Biochemist: What are the two sequences?

Structural biologist: The target is a winged helix-turn-helix transcriptional regulator from Streptomyces, possibly just one domain of it: MPAAFLATGHLSAVWTLLILHDAFDGCTRFEQFQESLGTSSSMLTTRLKSLVADGLLELRPYQTRPVRHEYVLTELGRSLRAVIVTLAAWGNSRLTPTERSMILVDAHSGEEVEPVVDAKTSRRLDDSATYVFTAGPAASVAMRVRYATRPAIPADEA

The starting design is a 92-residue minibinder: MSSFFSSKFSDKEYKVRLKIIAQVIYALEDEAEDDNDEQARKLAAALSEALKELAAGLPDKEEARKVFDAAYEAAKNDDDDFFPLFFALARR

Backbone model:
């Protein structure tokens, strides 16, 4: 049985969550995902097609000459934000603060937040206007550029 | 939209979401048990409660439970390298 088929099964949570995280950070174009994930063009094409077929992303034209498309989060895709926040909190809890490449902050204060998750809090965690990811101390140059150019919270606007 | 459990999602779309949530819950519960990780335990419990609210809004709760249980069992039988620190490390 081909390893690539097993790794990309009907729903590989790892690839789904990695791509969706990039989409929540504002990635929409193929080359943005490819640079972030470091995977081959054929592999990324397959995974993005699967996410579109599953209804997590949709293709939208943003230019007509030549026609160019973006992969845009659907409402279903957006509904998974709380899952991504939960996994990031778990991953970060296993790291010292200086090892964290990505941190969740309150959009208004810029202070790092530790999500306290319950059923009501889980719904609030998909509030991307209040709780946003930003570069942590261990962020790569690419991630620092990504968060510096996003219309998100200024990290030091206190 | 105030409720992302609304009936405007197709059955396939709800199943995709349930499968992902089930895999995440398993990974957190497995880590909570293996390492006595209280943070993982709390997060798994919170996702489980959110999932109960998701299931309550679905027209076919029995099918939703079958999809969840199948995805949870599949995660048990998969390589459980899924979610250790790799998710955070992949961003380095």
């Amino acid at each position: 049985m081909p390893a690539a088929f097993l790794a990309t099964g009907h729903l590989s949570a790892v690839w789904t969550l990695l791509i969706l995280h990039d989409a929540f950070d504002g990635c929409t174009r193929f080359e943005q995902f490819q640079e972030s994930l470091g995977t081959s063009s054929s592999m990324l094409t397959t995974r993005l097609k699967s996410l579109v077929a599953d209804g997590l992303l949709e293709l939208r034209p943003y230019q007509t000459r030549p026609v160019r498309h973006e992969y845009v989060l659907t409402e279903l895709g957006r509904s998974l934000r709380a899952v991504i926040v939960t996994l990031a909190a778990w991953g970060n809890s296993r790291l010292t603060p200086t090892e964290r490449s990505m941190i969740l902050v309150d959009a208004h204060s810029g202070e790092e937040v530790e999500p306290v998750v319950d059923a009501k809090t889980s719904r609030r965690l998909d509030d991307s206007a209040t709780y946003v990811f930003t570069a942590g101390p261990a962020a790569s140059v690419a991630m620092r550029v990504r968060y510096a150019t996003r219309p998100a919270i200024p990290a030091d606007e206190a | 939209m105030s409720s992302f459990f609304s009936s405007k999602f197709s059955d396939k779309e709800y199943k995709v979401r349930l499968k992902i949530i089930a895999q995440v819950i398993y990974a957190l519960e497995d880590e909570a048990e293996d390492d006595n990780d209280e943070q993982a335990r709390k997060l798994a419990a919170a996702l489980s409660e959110a999932l109960k609210e998701l299931a309550a809004g679905l027209p076919d709760k029995e099918e939703a439970r079958k999809v969840f249980d199948a995805a949870y069992e599949a995660a048990k039988n998969d390589d459980d390298d899924f979610f250790p620190l790799f998710f955070a490390l992949a961003r380095r």

Biochemist: And the site?

Structural biologist: It is largely helical. The binder's first helix lies along the target's L76, L80, V83, L87 and W90, with its second helix beside T86 and W90. At one end, binder E31, D35 and D37 form salt bridges with target R94. All structures and outcomes here come from computation, not measurement. Each trial is compared with the baseline, the best design so far.

Biochemist: If the first replacement, A46I, is made, does binding suffer?

Structural biologist: No, it is predicted to hold steady. In the binder's second helix, A46 touches target V117, and isoleucine extends that to P115 and V116. Binder I20 meanwhile loses target L11. The wider contact brings no net gain, so the baseline stays.

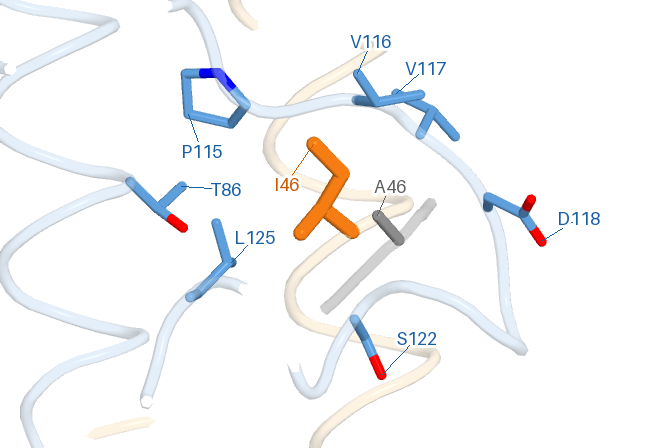
A46I beside target P115, V116 and V117, with the old side chain gray, the new one orange and target residues blue. Only one of the repeated predictions is pictured each time, with dashes for its possible hydrogen bonds; a bond that most other predictions lack is treated as absent in the text.

Biochemist: What do you anticipate from Q39K?

Structural biologist: Essentially no change in predicted binding. Q39, also in the second helix, only grazes the target. Lysine rests against target S93 and forms a salt bridge with E114, but an exposed ion pair may gain little over contact with water. It is not kept.

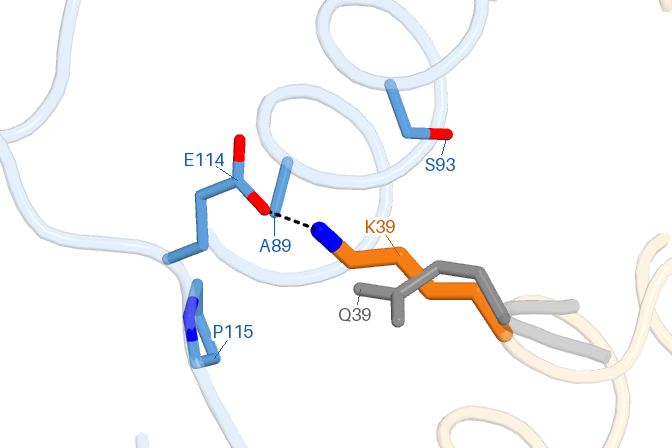
Q39K with target S93, E114 and P115.

Biochemist: In which direction does L43A push binding?

Structural biologist: Sharply upward in the prediction, making this the baseline. Leucine in the second helix contacts target T86 and W90, whereas alanine keeps only W90. Elsewhere, binder Q23 gains a hydrogen bond to the target's A13 backbone, L28 reaches target L87, and L85 reaches target W15, though K8 loses its salt bridge. I infer that removing bulk lets the surrounding helices seat better.

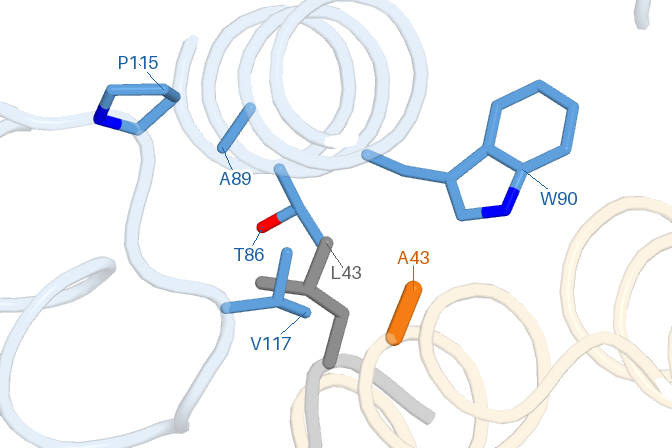
L43A with target T86, W90 and V117.

Biochemist: If A46I is made on this baseline, does binding suffer?

Structural biologist: Yes, predicted binding falls, and alanine stays. A46 now sits against target D118 and A119, which isoleucine trades for V116. Binder Q23 loses its hydrogen bond, and L85 loses target W15. A replacement tolerated earlier apparently fits less well once L43A has changed the packing.

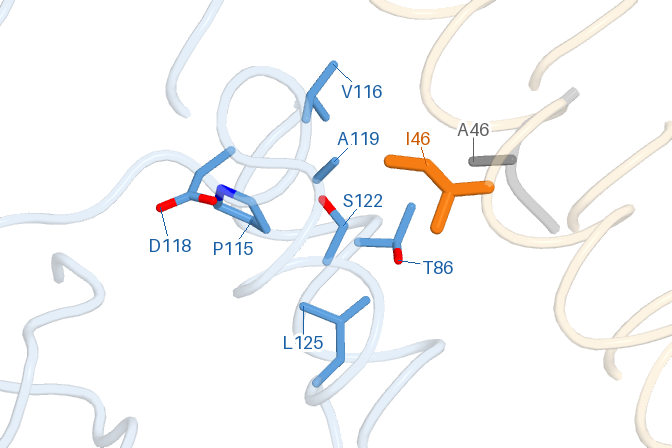
A46I with target V116, D118 and A119.

Biochemist: What would you expect of A43F?

Structural biologist: A predicted decline, so the baseline stands. Phenylalanine touches target T86 as well as W90, as leucine did, but the binder shifts. Its Q23 hydrogen bond disappears, as does the contact of its L47 with target T86. The ring probably acts as a wedge.

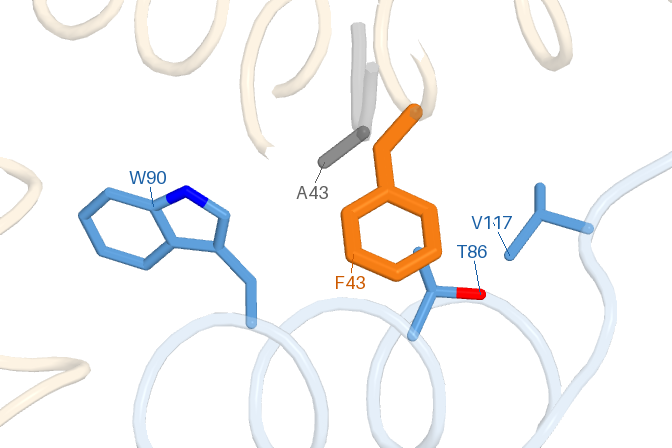
A43F with target T86, W90 and V117.

Biochemist: Which way does F9S move binding?

Structural biologist: Steeply downward in the model, and it is dropped. F9, in the loop before the first helix, lies against target E75, L76 and S79. Serine makes no lasting contact, and a new backbone hydrogen bond from binder A90 to target S101 does not compensate. The ring likely anchors this end by covering the leucine.

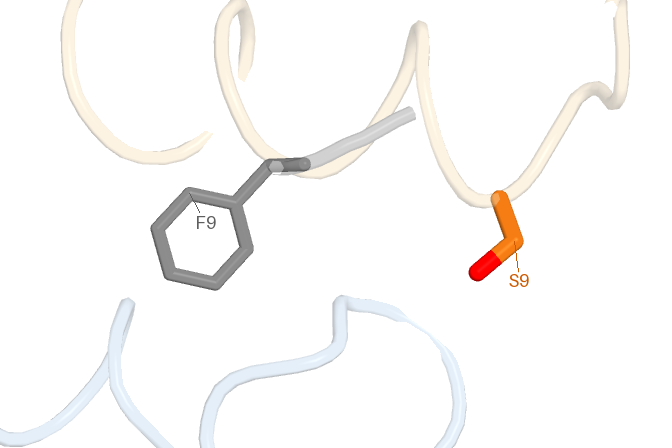
F9S, with the old binder laid onto the new pose and no target residue close enough to draw.

Biochemist: Would F86M hurt binding?

Structural biologist: Yes, it is predicted to, so phenylalanine remains. In the binder's fourth helix, F86 meets target L18 and L87. Methionine keeps L87 but swaps L18 for W90 and G91, while binder Q23 and L85 lose their partners. A rigid ring may fill the space between those leucines better than a flexible chain.

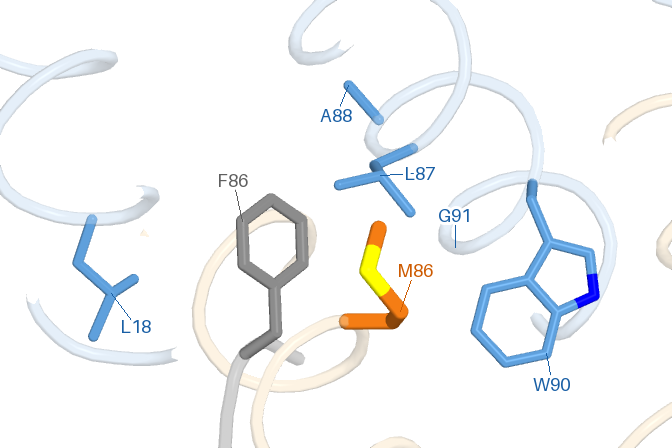
F86M with target L18, L87, W90 and G91.

Biochemist: What outcome do you anticipate for Q39N?

Structural biologist: A predicted improvement, and it joins L43A in the baseline. Glutamine at this stage rests on target S93, while the shorter asparagine hydrogen-bonds to it. Binder D78 also gains target H10, although other contacts lapse, including the salt bridge from binder R92 to target D22. A short amide may be better placed for that serine than glutamine or lysine.

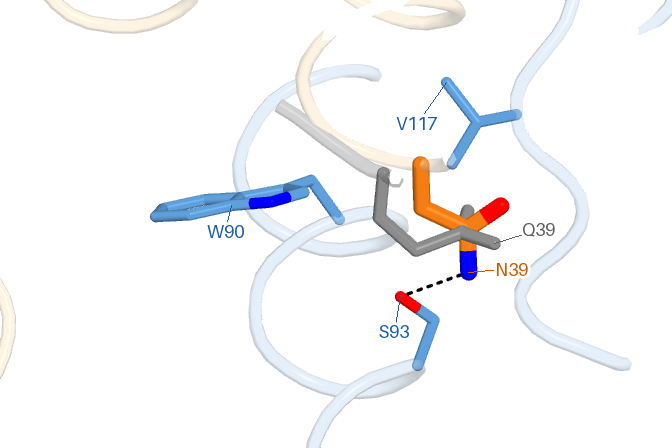
Q39N with target W90, S93 and V117.

Biochemist: Where does F4Y take binding?

Structural biologist: Downward, by prediction, so it is not kept. F4, in the binder's opening loop, lies on target S79 and A82. Tyrosine holds no steady contact, the pose moves, and the fourth helix exchanges several partners. Perhaps the added hydroxyl is hard to accommodate where the plain ring sits.

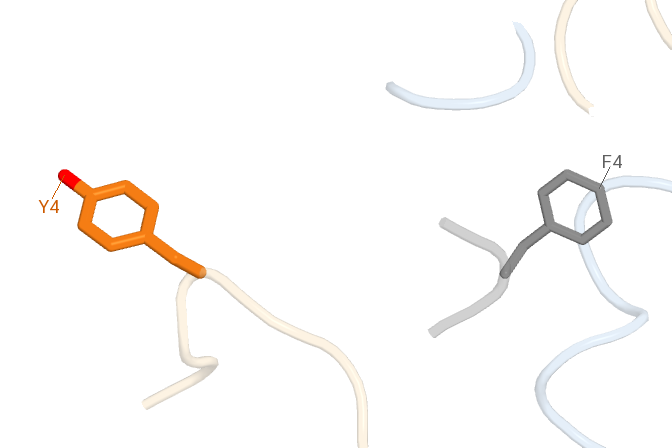
F4Y, with the old binder laid onto the new pose and no target residue near enough to show.

Biochemist: Does binding suffer with R92K?

Structural biologist: No, the computed result is about level, and arginine stays. This last binder residue touches target L37 and hydrogen-bonds through its backbone to S140. Lysine keeps the charge but only brushes that region, suggesting those contacts contribute little here.

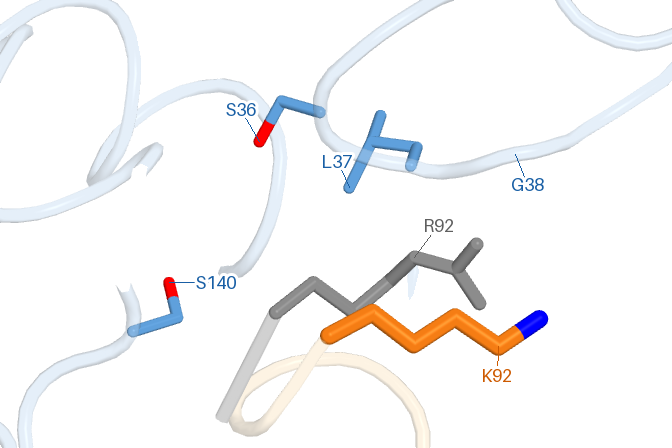
R92K with target S36, L37, G38 and S140.

Biochemist: What would you expect from A43F with N39 in place?

Structural biologist: A decline in predicted binding, leaving the baseline unchanged. Alanine hardly touches the target here, whereas phenylalanine contacts target T86, A89, W90, P115 and V116. But binder K42 loses target V117, and A46 loses D118. The ring seems to make its own contacts at its neighbors' expense.

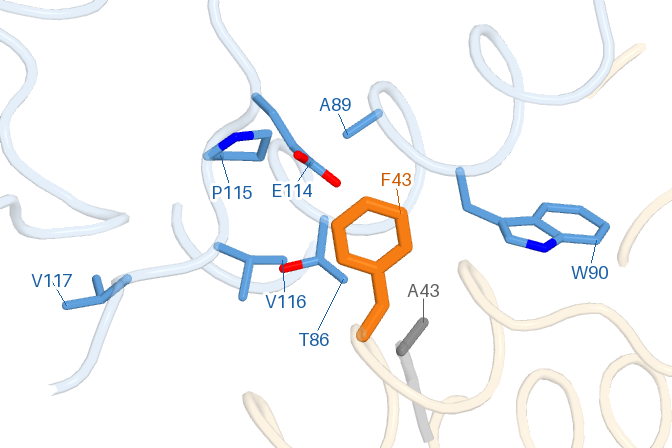
A43F with target T86, A89, W90, P115 and V116.

Biochemist: In which direction does A46M push binding?

Structural biologist: Downward in the model, so alanine is retained. Methionine gives up target D118 and A119 for T86, and the binder shifts. Together with the later isoleucine trial, this suggests little spare room here once position 43 is alanine.

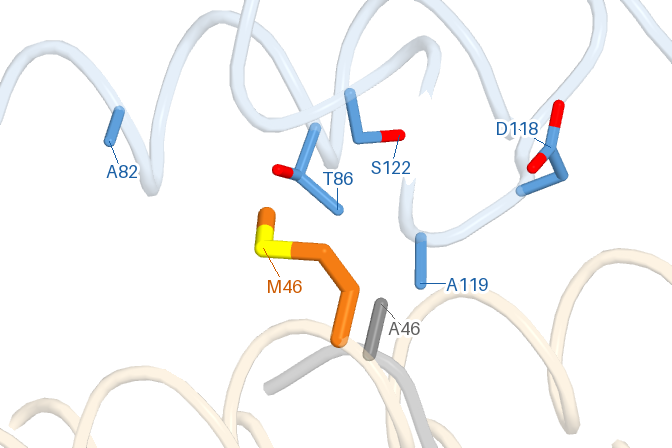
A46M with target T86, D118 and A119.

Biochemist: If A90F is made, does binding suffer?

Structural biologist: No, it is predicted to improve, and F90 enters the baseline. Near the end of the fourth helix, alanine scarcely reaches target L18. Phenylalanine nestles against target H21, I84, A88 and M102, and binder R91 gains a hydrogen bond to the target's G91 backbone. The ring plausibly fills a mostly nonpolar recess that alanine leaves empty.

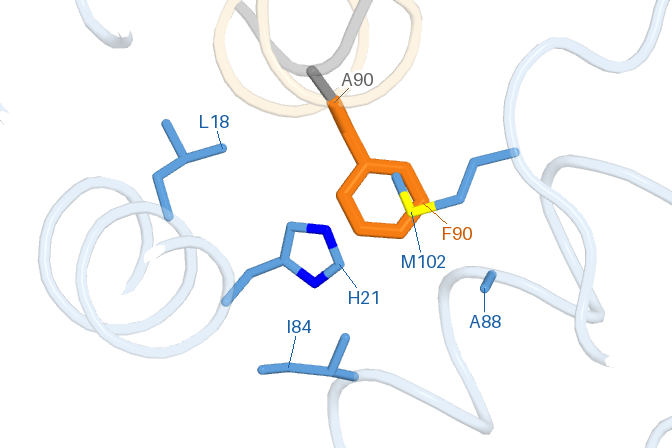
A90F with target L18, H21, I84, A88 and M102.

Biochemist: What do you anticipate for A75P?

Structural biologist: Weaker predicted binding, so it is set aside. A75, in the third helix, has no stable target contact. Proline gains target L6, but binder F90 loses target I84 and R91 loses L95. Proline lacks the backbone amide hydrogen that a helix uses, so it may disturb the binder's own shape.

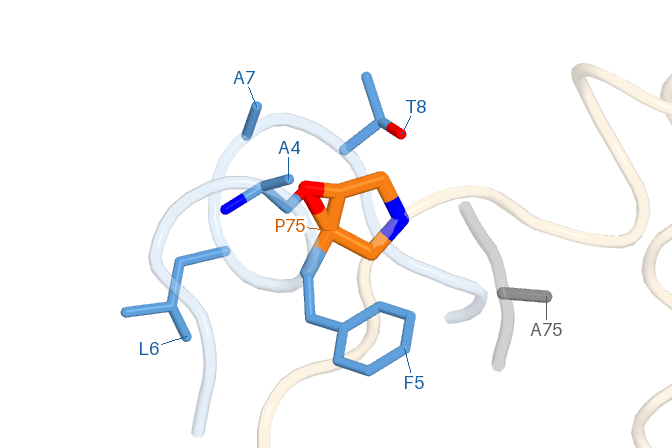
A75P near target F5, L6 and A7, with the old binder laid onto the new pose.

Biochemist: Which way does Q23K send binding?

Structural biologist: Nowhere; the prediction stays put, as does the baseline. Both side chains lie against target A13 from the first helix, presumably through their methylene groups, so the tip seems to matter little.

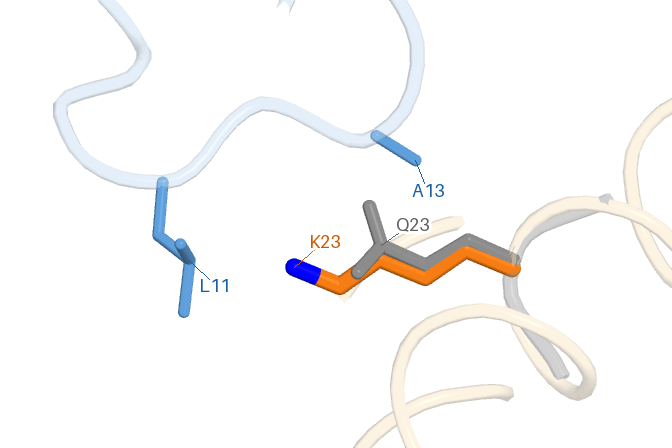
Q23K with target L11 and A13.

Biochemist: Would R17K harm binding?

Structural biologist: No, it is expected to hold steady, and arginine is kept. R17, in the first helix, touches target L76. Lysine adds target S79 and L80, with a hydrogen bond to the serine, while binder S2 loses target R78. The contacts don't clearly explain why nothing is gained.

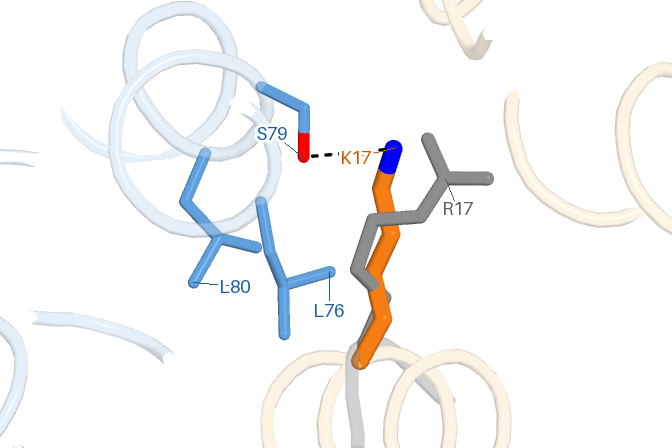
R17K with target L76, S79 and L80.

Biochemist: What outcome would you expect from E31I?

Structural biologist: Essentially no predicted change, so E31 stays. This first-helix glutamate lies on target W90 and forms a salt bridge with R94. Isoleucine keeps only the tryptophan contact, with small gains and losses elsewhere. Binder D37 also pairs with R94, which may make this bridge dispensable.

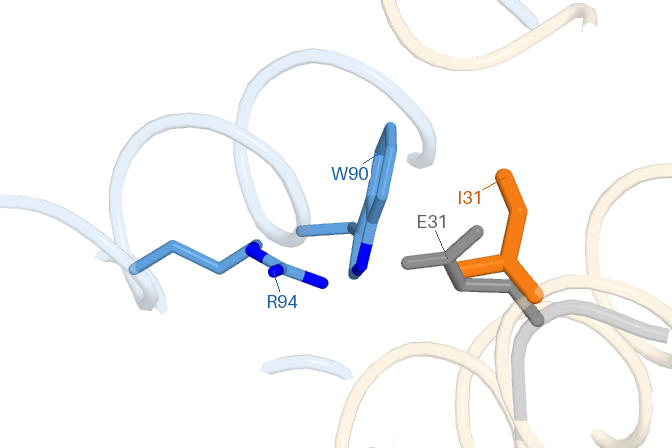
E31I with target W90 and R94.

Biochemist: Which design comes out best overall?

Structural biologist: The one carrying Q39N/L43A/A90F, which is predicted to bind far better than the start, with a confidently modelled interface: MSSFFSSKFSDKEYKVRLKIIAQVIYALEDEAEDDNDENARKAAAALSEALKELAAGLPDKEEARKVFDAAYEAAKNDDDDFFPLFFALFRR

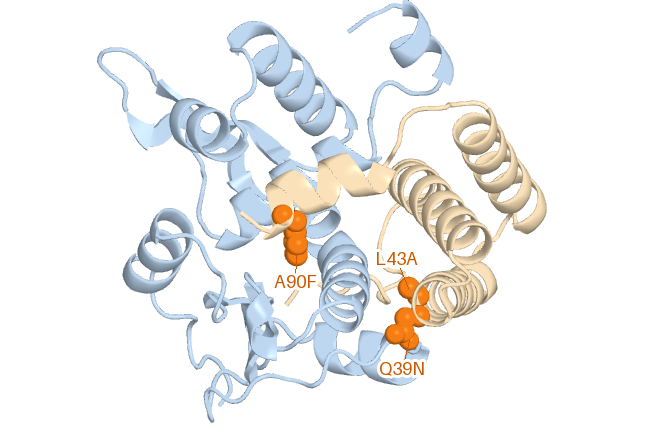
The whole final complex, with the target pale blue, the binder pale orange and side chains that differ from the start as orange spheres.

Biochemist: So what does this target want from a binder?

Structural biologist: The predictions favor aromatic rings at both ends of the interface. In the binder's opening loop, F9 covers target L76, and F4 lies on S79 and A82. In the fourth helix, F86 spans target L18 and L87, and F90 fits among H21, I84, A88 and M102. Between them, binder V24, L28 and F83 cover target V83, L87 and W90, though no trial tests them individually.

Along the second helix, the predictions favor small side chains: alanine at 43 and 46, and asparagine at 39 to hydrogen-bond with target S93. Binder positions 17, 23, 31 and 92 tolerate the replacements tried.

They disfavor bulk at 43 and, with alanine there, at 46, along with serine at 9, tyrosine at 4, methionine at 86 and proline at 75. Extra contacts appear to help only when the rest of the binder can stay seated.